Designing a nanobody against HspQ

The target is heat shock protein HspQ from Motilimonas, or possibly one domain of it: MTHCKFHMGQLVEHQVHGYRGVIYGVDAAFNLAEQQYQHLLSSGENIMQPWYLVMVDDSNKLAYIAESNLLESDDHEHIRHPMLAYVFAHFNGERYFLNESIH

The starting binder is a 117-residue nanobody: QVQLVESGGGLVQAGGSLRLSCAASGIIFPLNIMAWYRQDPGKQRALVARIELFGDTNYDDSVKGRFTISRDNAKNTVHLQMNSLKPEDTAVYYCNALNVLTRRDYWGQGTQVTVSS

Modelled complex:
Amino acid sequence: MTHCKFHMGQLVEHQVHGYRGVIYGVDAAFNLAEQQYQHLLSSGENIMQPWYLVMVDDSNKLAYIAESNLLESDDHEHIRHPMLAYVFAHFNGERYFLNESIH
Amino acid sequence: QVQLVESGGGLVQAGGSLRLSCAASGIIFPLNIMAWYRQDPGKQRALVARIELFGDTNYDDSVKGRFTISRDNAKNTVHLQMNSLKPEDTAVYYCNALNVLTRRDYWGQGTQVTVSS
């Protein structure tokens, strides 16, 4: 059974690129049905590990990132992203909590 | 109930133009990547154009420079402006919406485009 290190609403940092973000989706393995991310199947990344949908701080970017490229963020500042309010209702100083009526 | 309703198809001579429209209801439109696909008889649907949440676009190589996808989040509509039409553009065109949170997609019923030589 694959265990995911990170959860919905968690603040993370990209290990190589250094940007922060918030997790808004979790896959136990690369979602092969997701056409918009098919280009990430190029060599180098293990598709059998967990992969995460991330809202990238201070941007309008949505990223799909392998677990091996993420760390828990030590910086607990708010994430600035235009999609944030559609997904999350509350920030408690450490993590975000989902909006009850996302449709 | 999610509904995507395409309109604007029809018969046009080669070199002509059509504007396809897709009206969406029952979705949170700003959360959806919108796209147009085409289907030729006996073949699977193929991507024609996609527009991301904030306006970034992607086109199949065969339509670049001729087709333009656009979205209007206030009216819950997506459009495909089809210029310089060729007989090989003949197909049924489908509107697609992909919710980036639920990762579910929805399809319209399709609109026929026929380009005569």

The site combines loops, strands and a helix. On the nanobody, CDR1 residue I28 touches target H103, and L31 lies against target M83 and Y86. In CDR2, L53 and F54 share target M83, with F54 also reaching target N60 and P82. In CDR3, V100 meets target L62, L101 covers target Y24 and V87, and R103 forms salt bridges with target D27 and E34. Framework residue Y37 hydrogen-bonds to target Q35.

Numbering is sequential along each chain, with no antibody scheme, and residues are the nanobody's unless marked as the target's. Every structure and binding effect here is computed, not measured. Each round mutates the current lead, the best design so far, and is compared with it.

Q: What does I28T do in CDR1?

A: Predicted binding is about unchanged. Threonine trades isoleucine's packing on target H103 for hydrogen bonds to that residue's backbone, and P30 settles against target Y86. The new contacts bring no net gain, so the starting design stays.

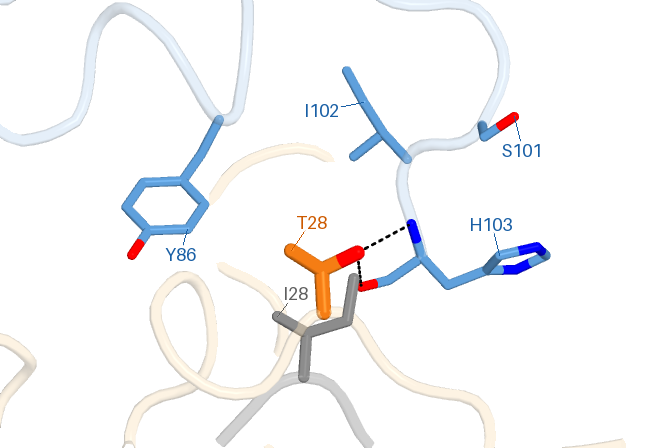
I28T near target Y86, I102 and H103, with the old side chain gray, the new one orange and target residues blue. Here and below, any dashes link polar atoms that lie close in one sampled model; the text goes by what most predictions agree on, which may be fewer bonds.

Q: How does the CDR1 pair N32F+I33T fare?

A: It is expected neither to help nor to hurt. N32 has no stable contact, whereas phenylalanine packs against target H103. Position 33 only grazes target Q36 with either side chain. Neither mutation is kept.

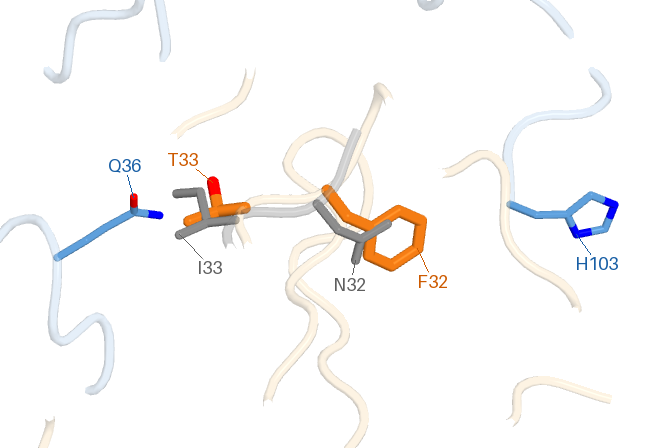
N32F+I33T with target Q36 and H103.

Q: What about a positive charge, with I28R?

A: Modelled binding stays level. Arginine gives up target H103 and merely brushes target Y86 and I102. Elsewhere, P30 reaches target Y86, V100 reaches target M83, and D56 forms a salt bridge with target K61. These changes may offset one another, and the lead is unchanged.

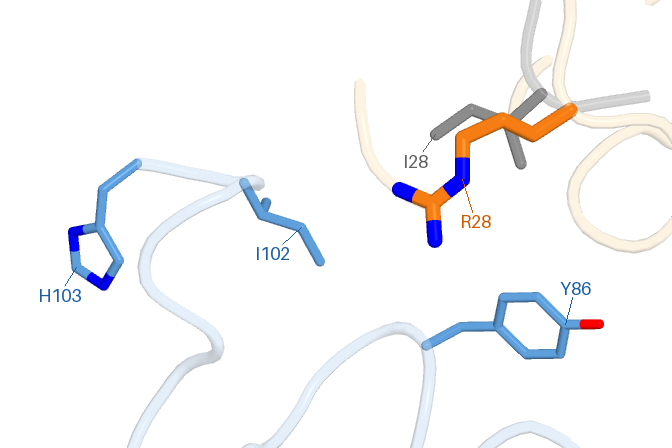
I28R with target Y86, I102 and H103.

Q: What happens with I28N+I33T+N99Q, spanning CDR1 and CDR3?

A: The predicted result is about the same, though the variant's position on the target is uncertain. In the current lead, I28 rests on target H103, while I33 and N99 skim target Q36 and H103 respectively. The new contacts cannot be read reliably, and the mutations are dropped.

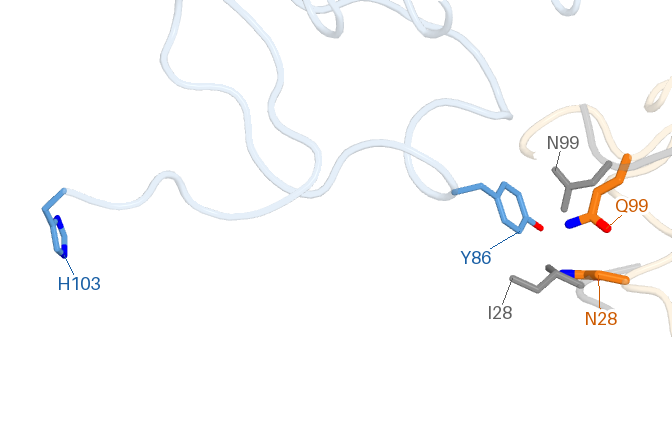
I28N and N99Q with target Y86 and H103.

Q: What does L53P do in CDR2?

A: This variant is predicted to bind more tightly and becomes the current lead. Leucine touches target M83, and proline keeps that contact while adding target L62. Next door, F54 gains a backbone hydrogen bond to target N60, while P30 packs on target Y86 and V100 on target Y24. Proline restricts the backbone, so it may hold the loop in a shape that suits this nonpolar patch.

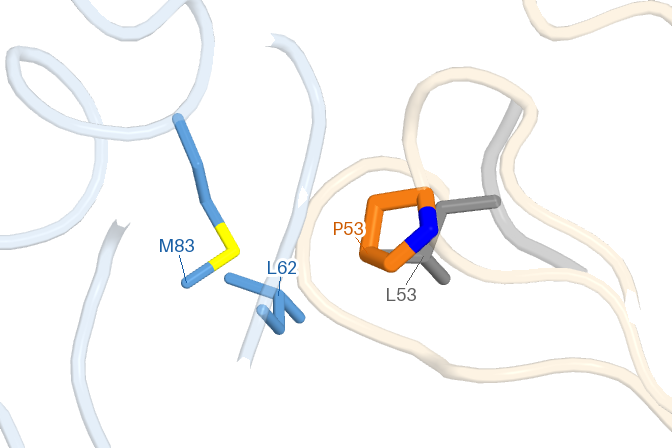
L53P with target L62 and M83.

Q: How does L101W play out in CDR3?

A: It is expected to hurt badly. In the current lead, leucine fits against target V87 and I102, but with tryptophan no dependable binding arrangement emerges. The rigid double ring is probably too large for the space, and L101 stays.

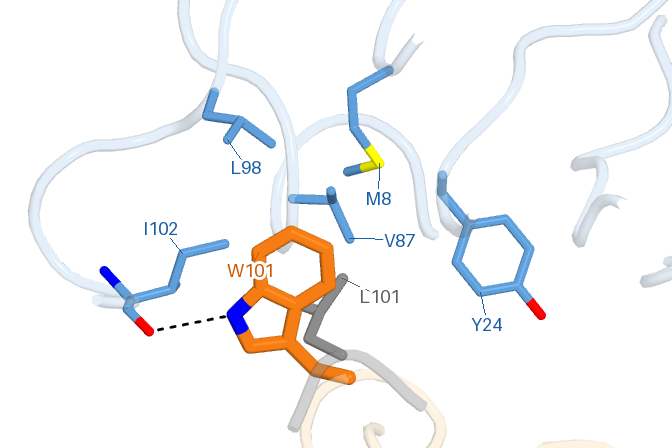
L101W with target M8, Y24, V87, L98 and I102.

Q: What comes of D56G+L98Y+D105A?

A: Together they are expected to help, and all three are carried forward. In CDR3, leucine at 98 lies on target Q36, whereas tyrosine both packs against and hydrogen-bonds to target E34. Position 56 in CDR2 loses a faint touch on target K61, and 105 in CDR3 has no lasting contact either way. Tyrosine offers the most visible explanation, but removing two negative charges could also matter.

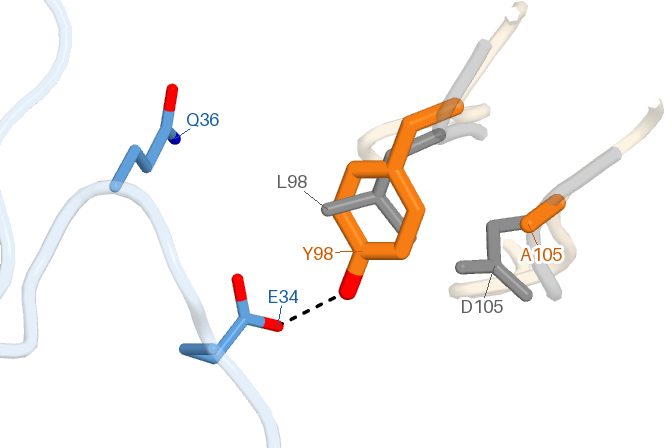
L98Y and D105A with target E34 and Q36.

Q: And I33N+P53I+F54T, across CDR1 and CDR2?

A: Predicted binding is far weaker, so the set is discarded. Threonine makes none of F54's contacts with target N60, P82 and M83. Isoleucine at 53 meets target M83 instead of L62, and asparagine at 33 hardly reaches target Q36. P30, R50 and Y98 also lose packing, despite gains at I28 and L101. Losing the aromatic ring is a plausible cause, though this round cannot isolate it.

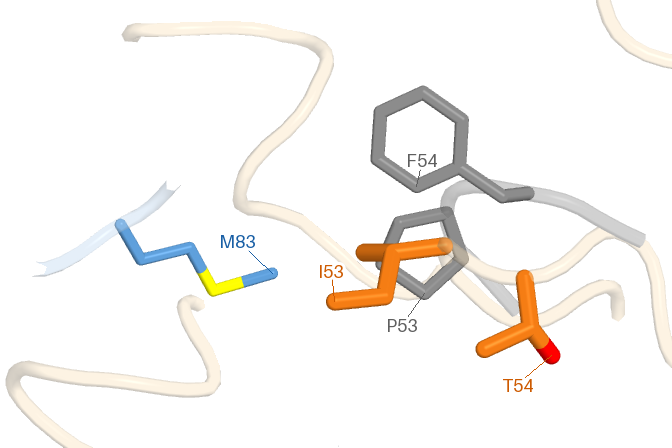
F54T and P53I near target M83, with the old binder laid onto the new pose.

Q: What does I28T do on the current lead?

A: No real change in binding is predicted, and I28 stays. Both isoleucine and threonine only skim target Y86 here, which suggests that position 28 sits at the rim of the interface.

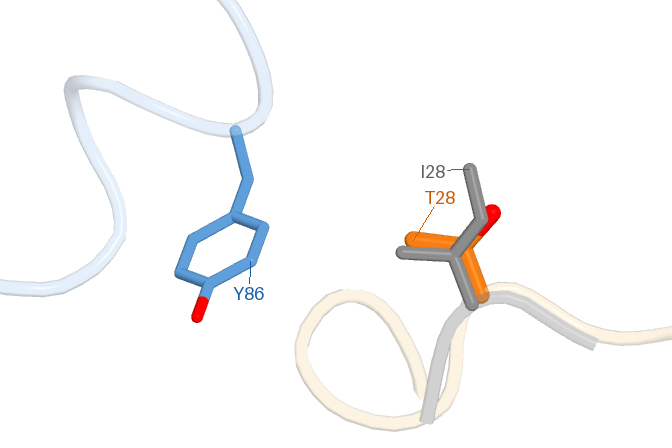
I28T beside target Y86.

Q: How about L31W in CDR1?

A: The variant is predicted to bind more weakly and is set aside. Tryptophan touches target M83 and Y86 just as leucine does, but packing disappears between P30 and target Y86, R50 and target Q36, and V100 and target Y24. The extra bulk may nudge the rest of the nanobody away.

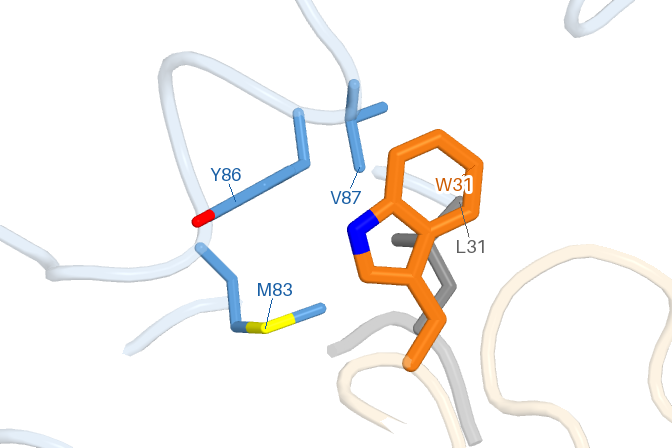
L31W with target M83, Y86 and V87.

Q: What is the effect of R50K+F54Y in CDR2?

A: The pair is expected to hurt and is not kept. Lysine hydrogen-bonds to target Q36, where arginine packs against it. Tyrosine still covers target P82 and M83, but touches target N60 without the backbone hydrogen bond. V100 also comes off target Y24 and M83, while I28 gains target Y86. Either conservative swap could be responsible.

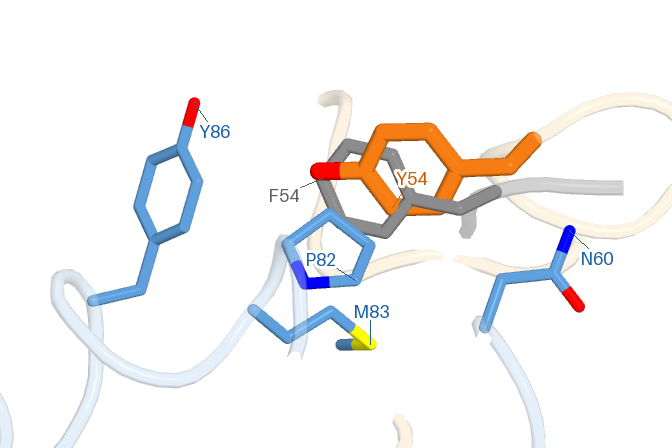
F54Y with target N60, P82, M83 and Y86.

Q: Where does P53Y+F54I+Y98F lead?

A: Modelled binding falls sharply, with no trustworthy placement on the target, so the current lead stands. The set replaces the proline on target L62 and the ring on target P82 and M83, and removes the hydroxyl from the tyrosine at target E34. The blame cannot be divided among them.

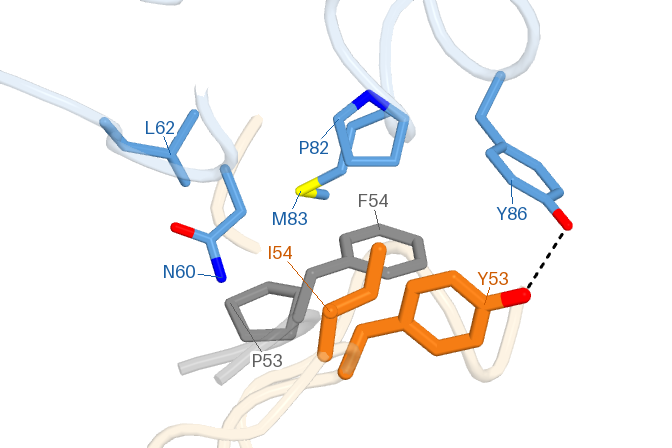
F54I and P53Y with target N60, L62, P82, M83 and Y86.

Q: What follows from P30A+L101P+R103E?

A: This combination is predicted to bind much more weakly and is rejected. P30 normally rests on target Y86, L101 on target V87 and I102, and R103 pairs with target D27 and E34. The variant's pose is too uncertain to interpret. Glutamate would likely be repelled by those acidic residues, but the other two mutations may contribute.

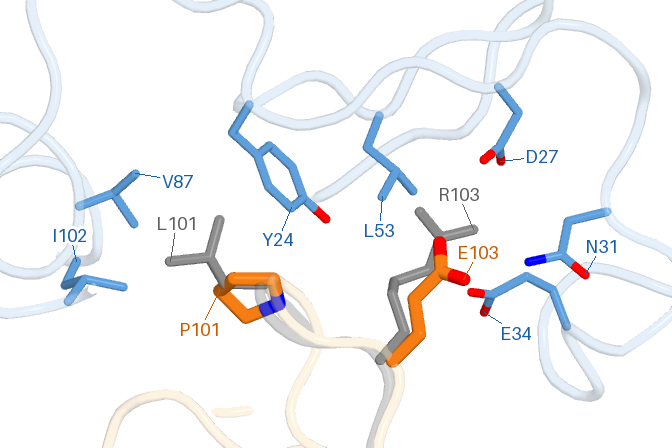
L101P and R103E with target D27, E34, V87 and I102, the variant laid onto the earlier design's pose.

Q: What does V100A do in CDR3?

A: It is expected to hurt a great deal, so valine stays. Valine packs against target Y24 and M83, while alanine only brushes those and target L53 and L62. R50 also loses target Q36. Removing two methyl groups probably leaves a gap in a hydrophobic part of the interface.

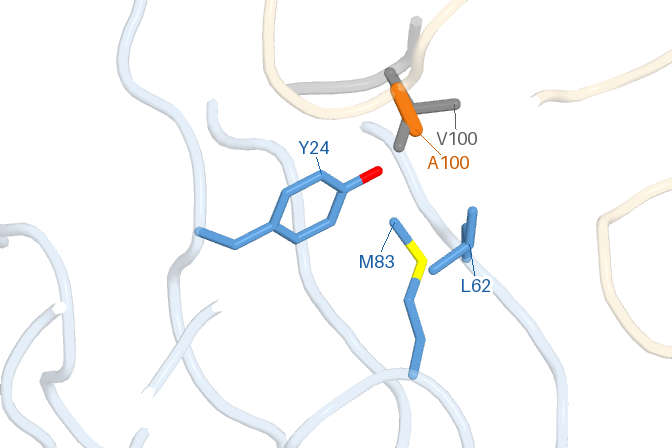
V100A with target Y24, L62 and M83.

Q: How does I33T+T57A turn out?

A: Tighter binding is predicted, and both mutations join the current lead. Threonine at 33 loosens isoleucine's packing on target Q36, and position 57 in CDR2 makes no steady contact before or after. The contacts do not explain the gain. I33T appeared earlier in two neutral combinations, and neither mutation is tested alone.

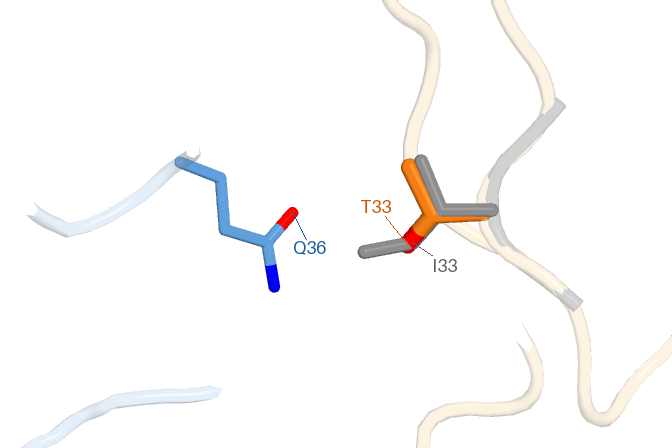
I33T beside target Q36.

Q: What about F54L on its own?

A: Binding is predicted to be far weaker, and F54 is retained. Leucine touches target N60 and P82, but loses target M83 and the backbone hydrogen bond to target N60. Although Y98 picks up target Q36, V100 leaves target Y24 and R103 loses its salt bridge to target E34. Being hydrophobic seems insufficient here, and the flat ring probably helps seat the whole interface.

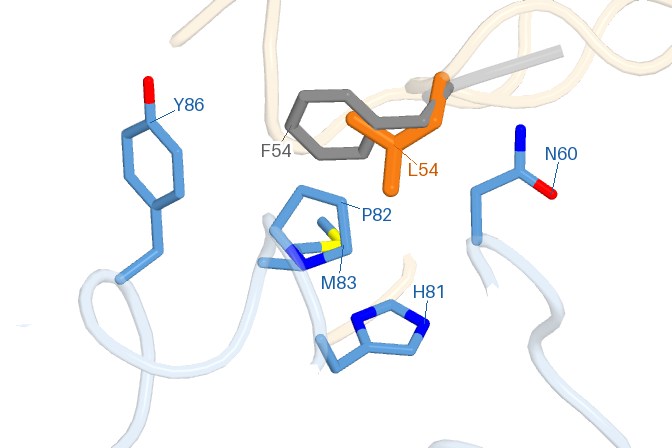
F54L with target N60, P82, M83 and Y86.

Q: What does Y98W do in CDR3?

A: The mutation is expected to help and is carried forward. Like tyrosine, tryptophan packs on target E34 and hydrogen-bonds to it, and it also extends over target A33. A broader ring that can still donate a hydrogen bond appears to suit this target loop.

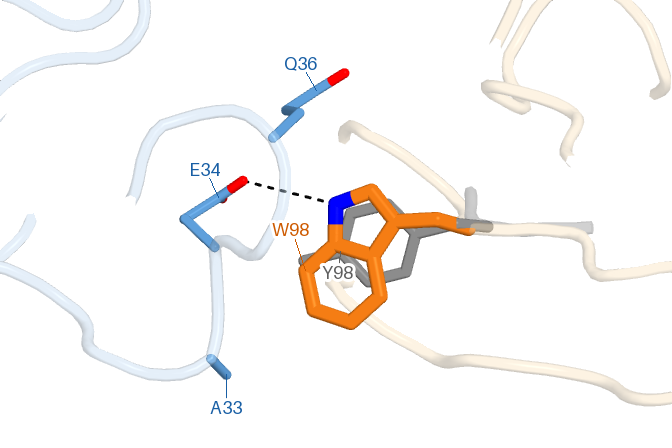
Y98W with target A33, E34 and Q36.

Q: How does P30F fare in CDR1?

A: A large loss in binding is predicted, so proline stays. Phenylalanine keeps target Y86 and adds target M83, W98 gains target Q36 and Y37, and R50 swaps packing on target Q36 for a hydrogen bond. However, P53 leaves target L62 and F54 loses its backbone bond to target N60. The new ring may crowd CDR2 out of position.

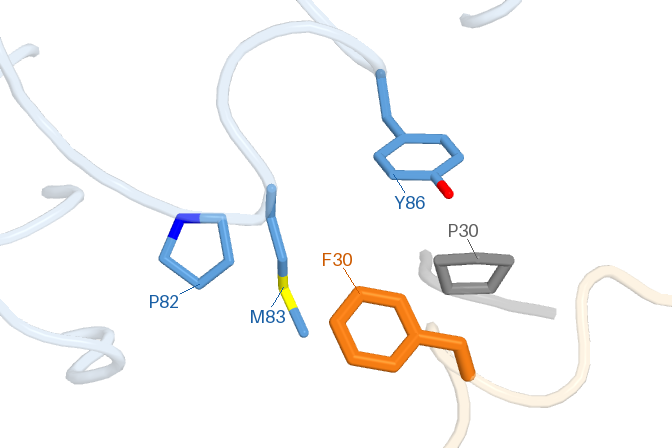
P30F with target P82, M83 and Y86.

Q: What happens with I28L+F54Y?

A: The pair is predicted to bind more weakly and is dropped. Leucine at 28 loses a faint contact with target Y86. Tyrosine at 54 keeps the backbone bond to target N60 and packs on target N60, P82 and M83, but no longer on target Y86. Since both F54Y variants do worse and position 28 has been tolerant, the added hydroxyl is the likelier culprit, though it is never isolated.

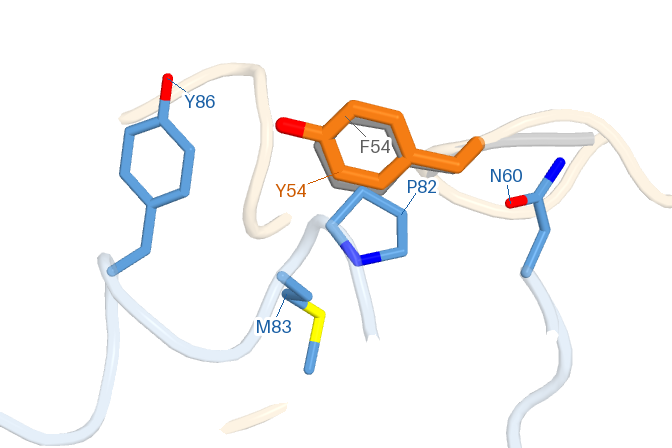
F54Y with target N60, P82, M83 and Y86.

The best design carries I33T+L53P+D56G+T57A+L98W+D105A relative to the start. It is predicted to bind far more tightly, with a confidently modelled interface.

Its sequence is: QVQLVESGGGLVQAGGSLRLSCAASGIIFPLNTMAWYRQDPGKQRALVARIEPFGGANYDDSVKGRFTISRDNAKNTVHLQMNSLKPEDTAVYYCNAWNVLTRRAYWGQGTQVTVSS

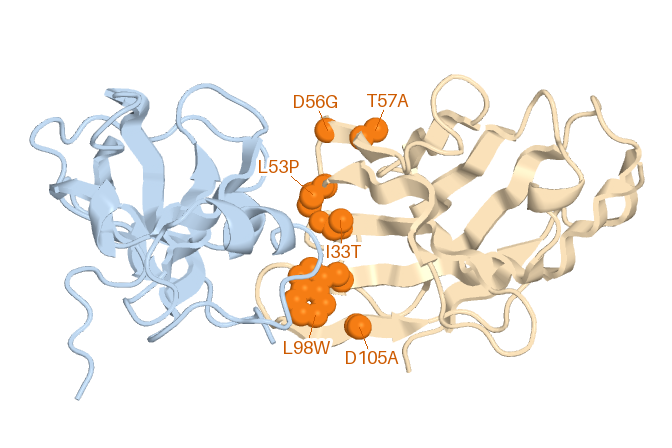
The final complex, with the target pale blue, the binder pale orange and side chains that differ from the start as orange spheres.

The predictions favor close-fitting nonpolar side chains around target M83 and Y86. That means proline at 30, leucine at 31, proline at 53 against target L62, and phenylalanine at 54, over target P82 with its backbone bonded to target N60. In CDR3, they favor valine at 100 against target Y24 and M83, and leucine at 101 against target V87 and I102.

The target's acidic patch appears to want different chemistry: tryptophan at 98 to cover target A33 and hydrogen-bond to target E34, and arginine at 103 to pair with target D27 and E34, although R103 is never changed alone. Position 28 looks permissive, while the changes at 33, 56, 57 and 105 are supported only in combination.

The predictions argue against large aromatics at 30, 31 and 101, shrinking V100, replacing F54 and, less certainly, an acid at 103. An added contact seems most useful when it leaves the packing around target M83 intact.